# Side-chain changes in a minibinder against a nuclear transport factor 2 family protein

An arginine near the C-terminus distinguishes this site on a nuclear transport factor 2 family protein from Sphingomonadales: it hydrogen-bonds to the backbone of a 66-residue minibinder. All structures and effects described here are computed, and none has been confirmed by experiment.

Target sequence: MLKSASQTGAGVKQMAAGISQNAELLRAFAVDFLTCHNPEVARRIMHPGYCLSISGHLLSGREEQYLPATVAQLDLFPGLCVTVHDVILAPDAVAMRFTEHGVSSREGKVSSWGGITLFRIQDGTLRQGWAEEDYYARKLQLRSGKVNTIRAPHPAPWDEVIHLPNSETEEAIRAWLTSPCNLICGVDEISVGGPMLSDLIKVDIFEVSTLFTAGNRGAFHGNILGKYIGGFPEIKDGDQGKDMRIPVAVMADVIDGKVSNVQICADRLGTSRRLSS

Starting binder: MEEDVDEVLEKLKKIVENAEEENKDGEASEETKKEVKKILNENFFVIVDLDDEDYQELKKLVKKVL

Predicted structure:
């Protein structure tokens, strides 16, 4: 068992009041950039080649595609805030679970929706992102004018420690994914209103886009592939049986070799829109 | 000055009309495909909030090119 912070060679309790560089990047992203609506922060914390994978779409290049799209969203929600609920920190990758909330300038209505974003870090900057956000909930809330989300119940864990990649944690997660029905059974689905994943898809396979571990925790992004079984009220019954691809972002624990405490955010809106061709 | 949904749809409509005149019996040029993709990328988060009717119109316009 490790002794107190004096074993790390620093005046630890005072210096440990500082947060890790990777937690600082997440704070700057969520607070200084998105909540303060300051795109100059993105130029400080993101690689010029930054790209974001979201909803089956790629925004490539910090200045070319990512910032123009993101600034347009900030303009659509002038009071947009991001509340971070949980983080996973590895040396070259981080994940956060969050809620975005604000008032739409187009409709004057309040919305709040959850999400999970993973980042790869290179040279002290955010190099690549994978995000899924519950835009299905955002659409429902803006149409109804009724917000169904939790209030920010917890301060951001900005003093979190970086944990090393762990091959046992990774092996457990990858084994768990060989039965991809696990992703729709007994998990904490980040969604408000509308159908759950188990209402939507007969799962065939899960394809991993990216995965990292930090101690006994892991995060990953990928696609659930299967057949549509119903559940979207906007989709005609005749479309059941169509091939279906659902992008998801996931955070999970591994306790005693077993995957637990799984939180998943799925691109329900994009999936619905792809089905209604 | 920010574009709203109506401006995005009008921009795409013009691009599609021009492409149809230029390529009566073929597919859109690579330049036209790039322009449509650029508009879709820049307005990705605006498109999220489209109602069903506007989204269906957008989808029809995009299918004519991509």

That arginine, R273, meets the end of the binder's second helix. From this helix, F44 rests on target I54 and H57, F45 sits among L59, A69, T70, Q73 and Y135, and D49 pairs with R138. Each candidate is compared with the parent sequence, the best design up to that point.

## E2T/V48I

The predicted effect of E2T/V48I on binding is favorable. Binder position 2, in the N-terminal loop, makes no stable contact with either side chain. I48, in helix 2, keeps the valine's packing on target Y135 and its backbone hydrogen bond to R273. The larger side chain may fill the space better, but the contacts do not explain the gain. Both changes enter the parent sequence.

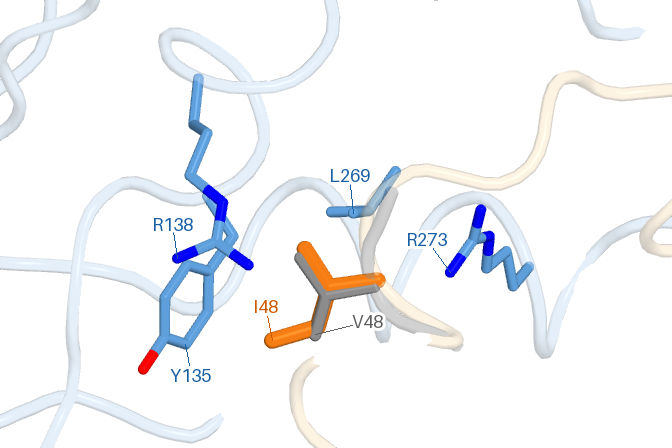
V48I near target Y135, R138, L269 and R273, with the old side chain gray, the new one orange and target residues blue. These views use one predicted model apiece and draw its polar contacts as dashes; some don't hold up in repeat predictions, and the text doesn't count them.

## N41D/F44Y/F45H/D51M

N41D/F44Y/F45H/D51M loosens the binder's predicted hold. In helix 2, D41 trades target L59 and Q65 for L58, and Y44 adds packing on L59 and A69. H45 retains A69 and Q73 but loses I54, L59, T70 and Y135, while loop residue M51 gives up R143. The binder shifts, breaking the I48 backbone bond to R273. A smaller, more polar ring at 45 is a plausible cause, though not an isolated one.

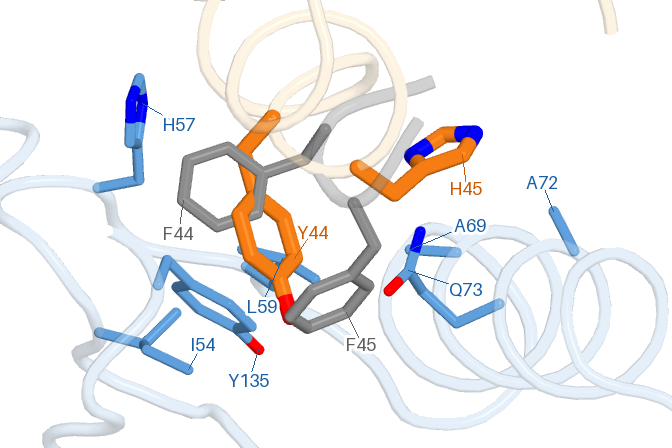
F45H and F44Y with target I54, H57, L59, A69, Q73 and Y135.

## K38L/L50F

With K38L/L50F, modelled binding is essentially unaffected. Binder position 38, in helix 2, has no lasting target contact before or after. Loop position 50 binds target R273 through its backbone, which phenylalanine supplies as well as leucine does. The parent sequence stays.

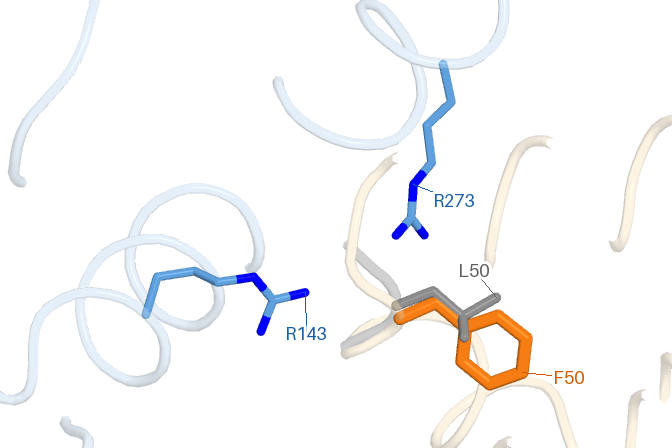
L50F near target R143 and R273.

## E3M/V46R/I47Q/Q56M

For predicted binding, E3M/V46R/I47Q/Q56M is neutral. Binder position 3 stays clear of the target. In helix 2, R46 lies against target A72 as valine did, and Q47 preserves the backbone bond to R273, suggesting that neither position needs a hydrophobic side chain. M56, in helix 3, settles more fully on S276 without evident benefit.

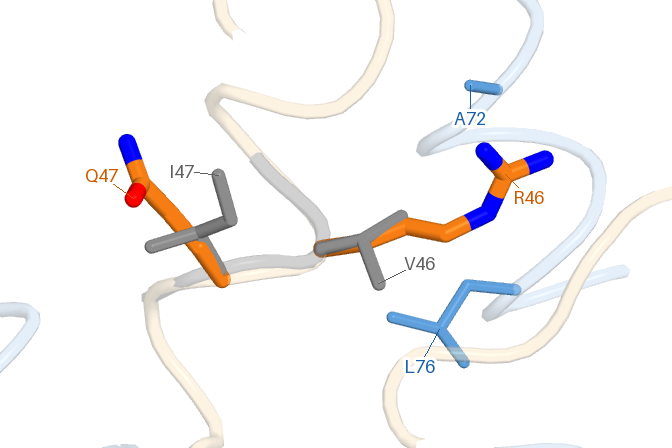
V46R and I47Q near target A72 and L76.

## N41D/E42D

The N41D/E42D variant is expected to bind about as well as the parent sequence. Binder D41 keeps the hydrogen bond to target H57 but loses packing on L59 and Q65, which therefore seems dispensable. D42, like the glutamate, only grazes P68, A69 and A72.

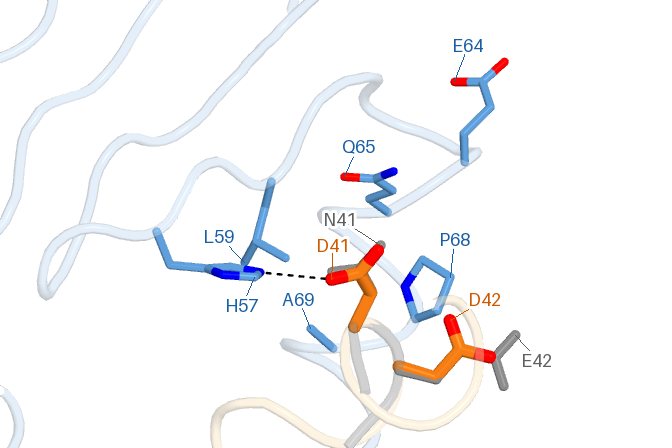
N41D and E42D with target H57, L59, Q65, P68 and A69.

## M1E/N41L/F45N/Y55W

The computed verdict on M1E/N41L/F45N/Y55W is strongly unfavorable. The binder cannot be placed reliably, so no new contacts can be read. In the parent sequence, M1 is free, N41 bonds to target H57, F45 packs broadly and Y55 lies on R273. Replacing the large ring at 45 with a small amide probably removes much nonpolar contact, but the other changes may contribute.

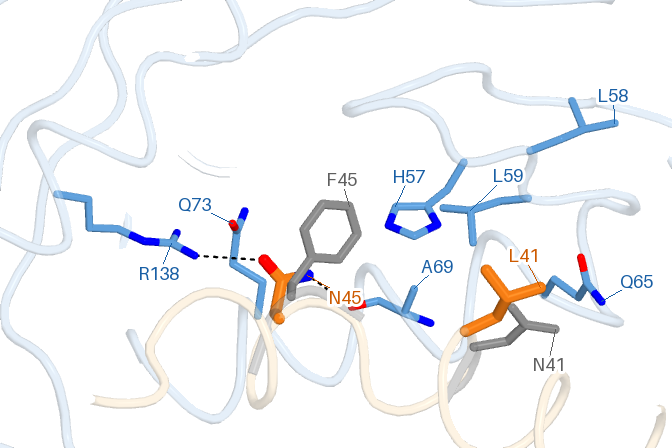
F45N and N41L with target H57, L59, Q65, A69, Q73 and R138.

## F45T/D49R/L50F/K59R

F45T/D49R/L50F/K59R leaves the predicted grip far looser. Binder T45 reaches only target A69 and Q73. R49 exchanges the salt bridge to R138 for one to E107, F50 keeps its backbone bond, and R59 bonds to the backbone of S276 in place of R273. The binder moves, and I48 releases R273. Both the lost ring and a positive charge introduced near R138 could be responsible.

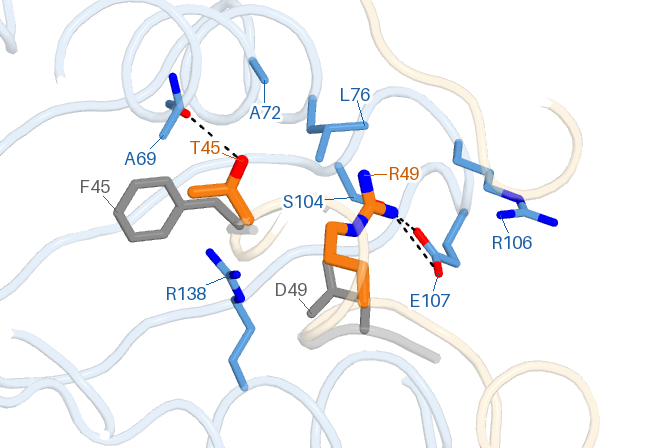
F45T and D49R with target A69, L76, R106, E107 and R138.

## E42D/F45Y/D49E/D52E

Under E42D/F45Y/D49E/D52E, modelled binding suffers. Binder D42 gains a hydrogen bond to target Q65, but Y45 loses I54, L59, Y135 and the backbone bond to R138. E49 still pairs with R138, while E52, in helix 3, switches from K139 to R273. Lengthening these acids may disturb the fit despite conserving charge, although their effect cannot be separated from that of the tyrosine.

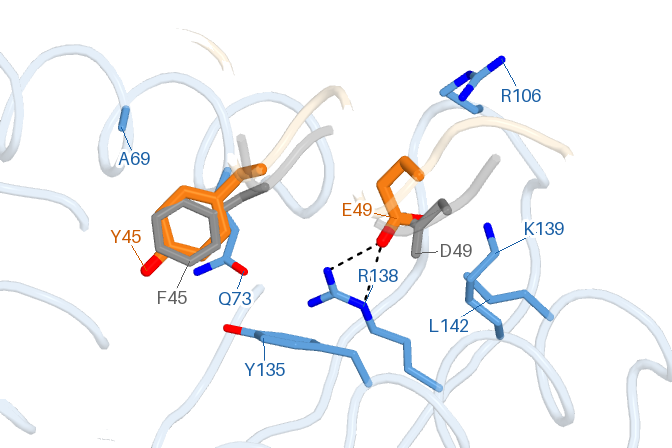
F45Y and D49E with target A69, Q73, R106, Y135, R138 and K139.

## M1E/E42V/Y55T/K59Y

M1E/E42V/Y55T/K59Y is neutral for predicted binding. Binder E1 comes close to the like charge of target D75, while V42 gains packing on Q65 and P68. In helix 3, T55 adds a hydrogen bond to R273, and Y59 replaces the lysine's bond with packing on R273 and S277. Gains and losses may cancel, and the parent sequence is retained.

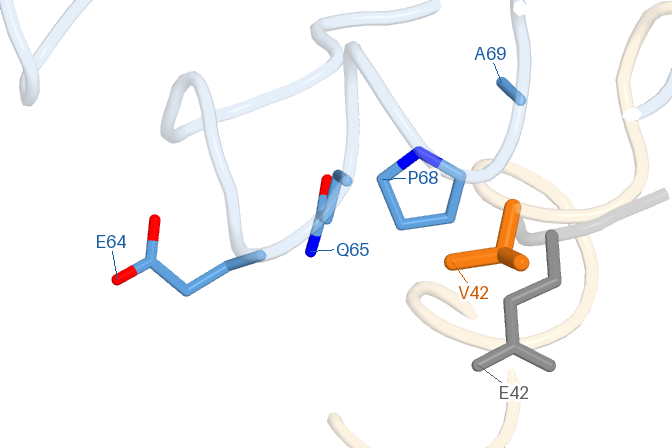
E42V with target E64, Q65, P68 and A69.

## V8I/K38L/E42Q/L50F

The V8I/K38L/E42Q/L50F variant is predicted to bind better than the parent sequence. Binder position 8, in helix 1, remains off the interface, and F50 keeps the backbone bond to target R273. L38 now packs on Q65. Q42 packs on P68 and hydrogen-bonds to the backbone of E64, plausibly because an amide can donate a bond where glutamate cannot. Nearby, N41 trades its bond to H57 for bonds to Q65 and the L58 backbone.

K38L/L50F alone was neutral, which points to E42Q, V8I or the combination. All four changes are carried forward.

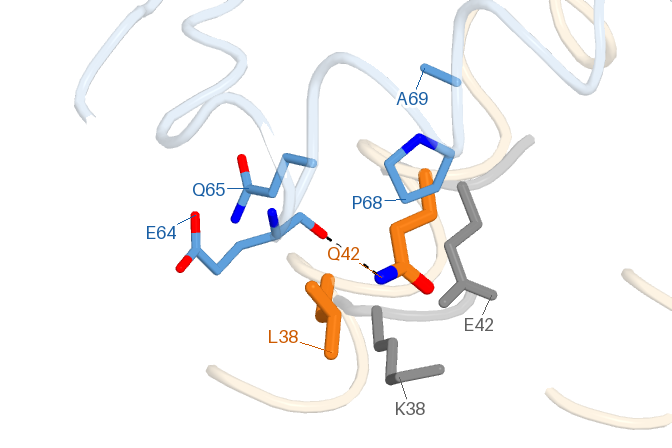
E42Q and K38L with target E64, Q65, P68 and A69.

## T2D/V46L

T2D/V46L is computed to have a neutral effect. In the new parent sequence, T2 hydrogen-bonds to target D75 and the A72 backbone; D2 loses both and merely brushes R106. L46 turns the valine's glancing contact with A72 and L76 into packing. The changes could offset each other, or both could matter little.

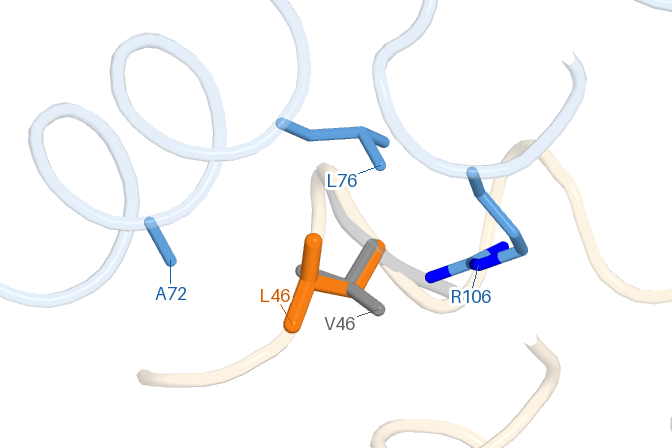
V46L with target A72, L76 and R106.

## K37R/V46L

K37R/V46L leaves the predicted hold much as it was. Binder position 37, in helix 2, does not engage the target with either side chain. L46 again packs on target A72 and L76, while D52 loses a salt bridge to R143. Extra bulk at 46 appears to offer little.

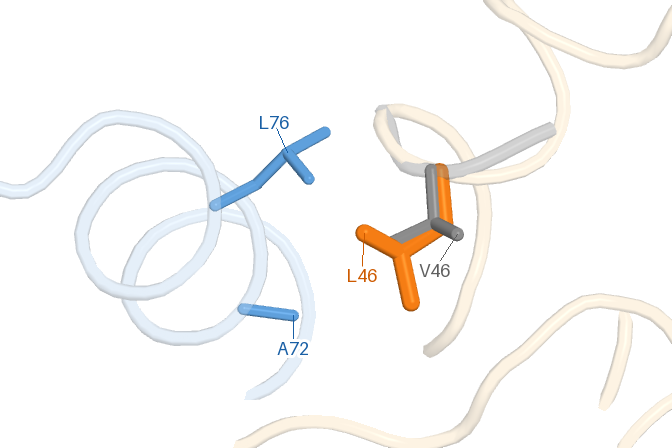
V46L against target A72 and L76.

## N41G/L66F

With N41G/L66F, expected binding scarcely moves. Binder G41 gives up the hydrogen bonds to target L58 and Q65, F45 regains L59, and C-terminal position 66 stays unengaged. Tolerance of a deleted side chain suggests that N41 contributes less than its contacts imply.

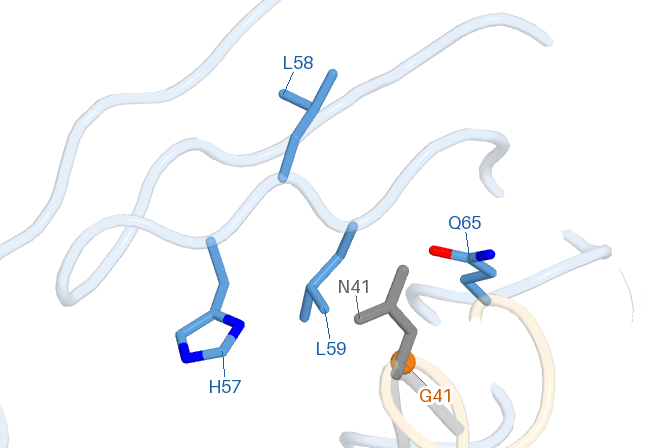
N41G near target H57, L58, L59 and Q65.

## F45Y/V46L

In the prediction, F45Y/V46L is neutral. Binder Y45 loses target I54 but keeps A69, T70, Q73, Y135 and the backbone bond to R138, and L46 packs on A72 and L76. The site can apparently accommodate the hydroxyl, so the earlier loss with tyrosine may reflect its accompanying changes.

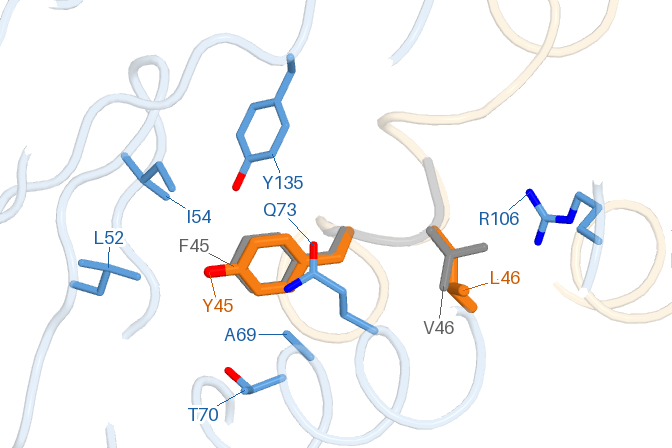
F45Y and V46L with target I54, A69, T70, Q73, R106 and Y135.

## T2D/K37R

The T2D/K37R variant is modelled as roughly equal to the parent sequence. Binder D2 loses the threonine's contacts with target A72 and D75, and R37 adds none. With no L46 to compensate, this suggests that the N-terminal contacts carry little weight.

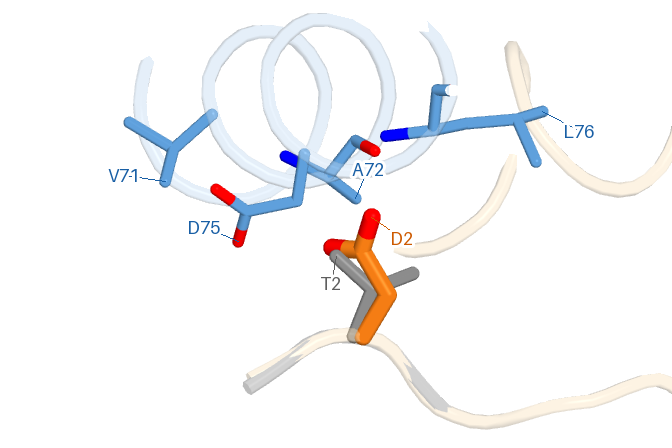
T2D near target V71, A72, D75 and L76.

## What the predictions favor

The best design carries E2T/V8I/K38L/E42Q/V48I/L50F. It is predicted to bind better than the starting binder, and its interface is modelled with confidence.

Final binder: MTEDVDEILEKLKKIVENAEEENKDGEASEETKKEVKLILNQNFFVIIDFDDEDYQELKKLVKKVL

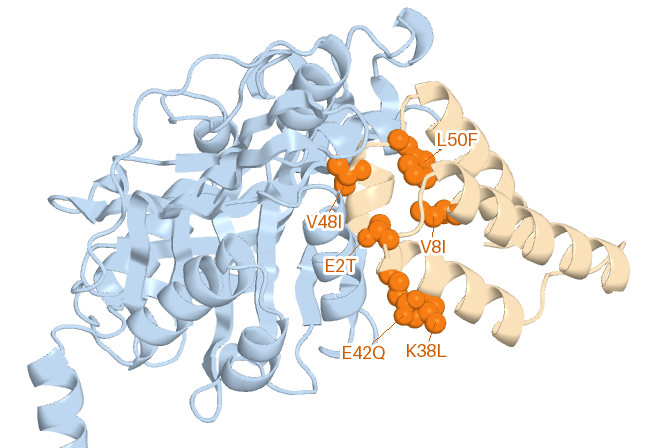
The final complex, with the target pale blue, the binder pale orange and side chains that differ from the start as orange spheres.

The predictions favor a large aromatic ring at binder position 45, phenylalanine or, in the final background, tyrosine, against target A69, T70, Q73 and Y135. Beside it, F44 covers I54, H57 and L59, and a branched hydrophobic residue at 48 meets Y135 and L269. Aspartates at 49 and 52 complement R138, K139 and R143, and glutamine at 42 suits the E64 backbone. Target R273 is held by the backbone of binder positions 47, 48 and 50, so placement there seems to matter more than side-chain identity. Positions 2, 37, 41 and 46 appear permissive.

The changes to avoid are histidine, asparagine or threonine at 45, charge reversal at 49, and joint lengthening of the acids at 49 and 52. Each occurs only alongside other changes, so these cautions remain inferences.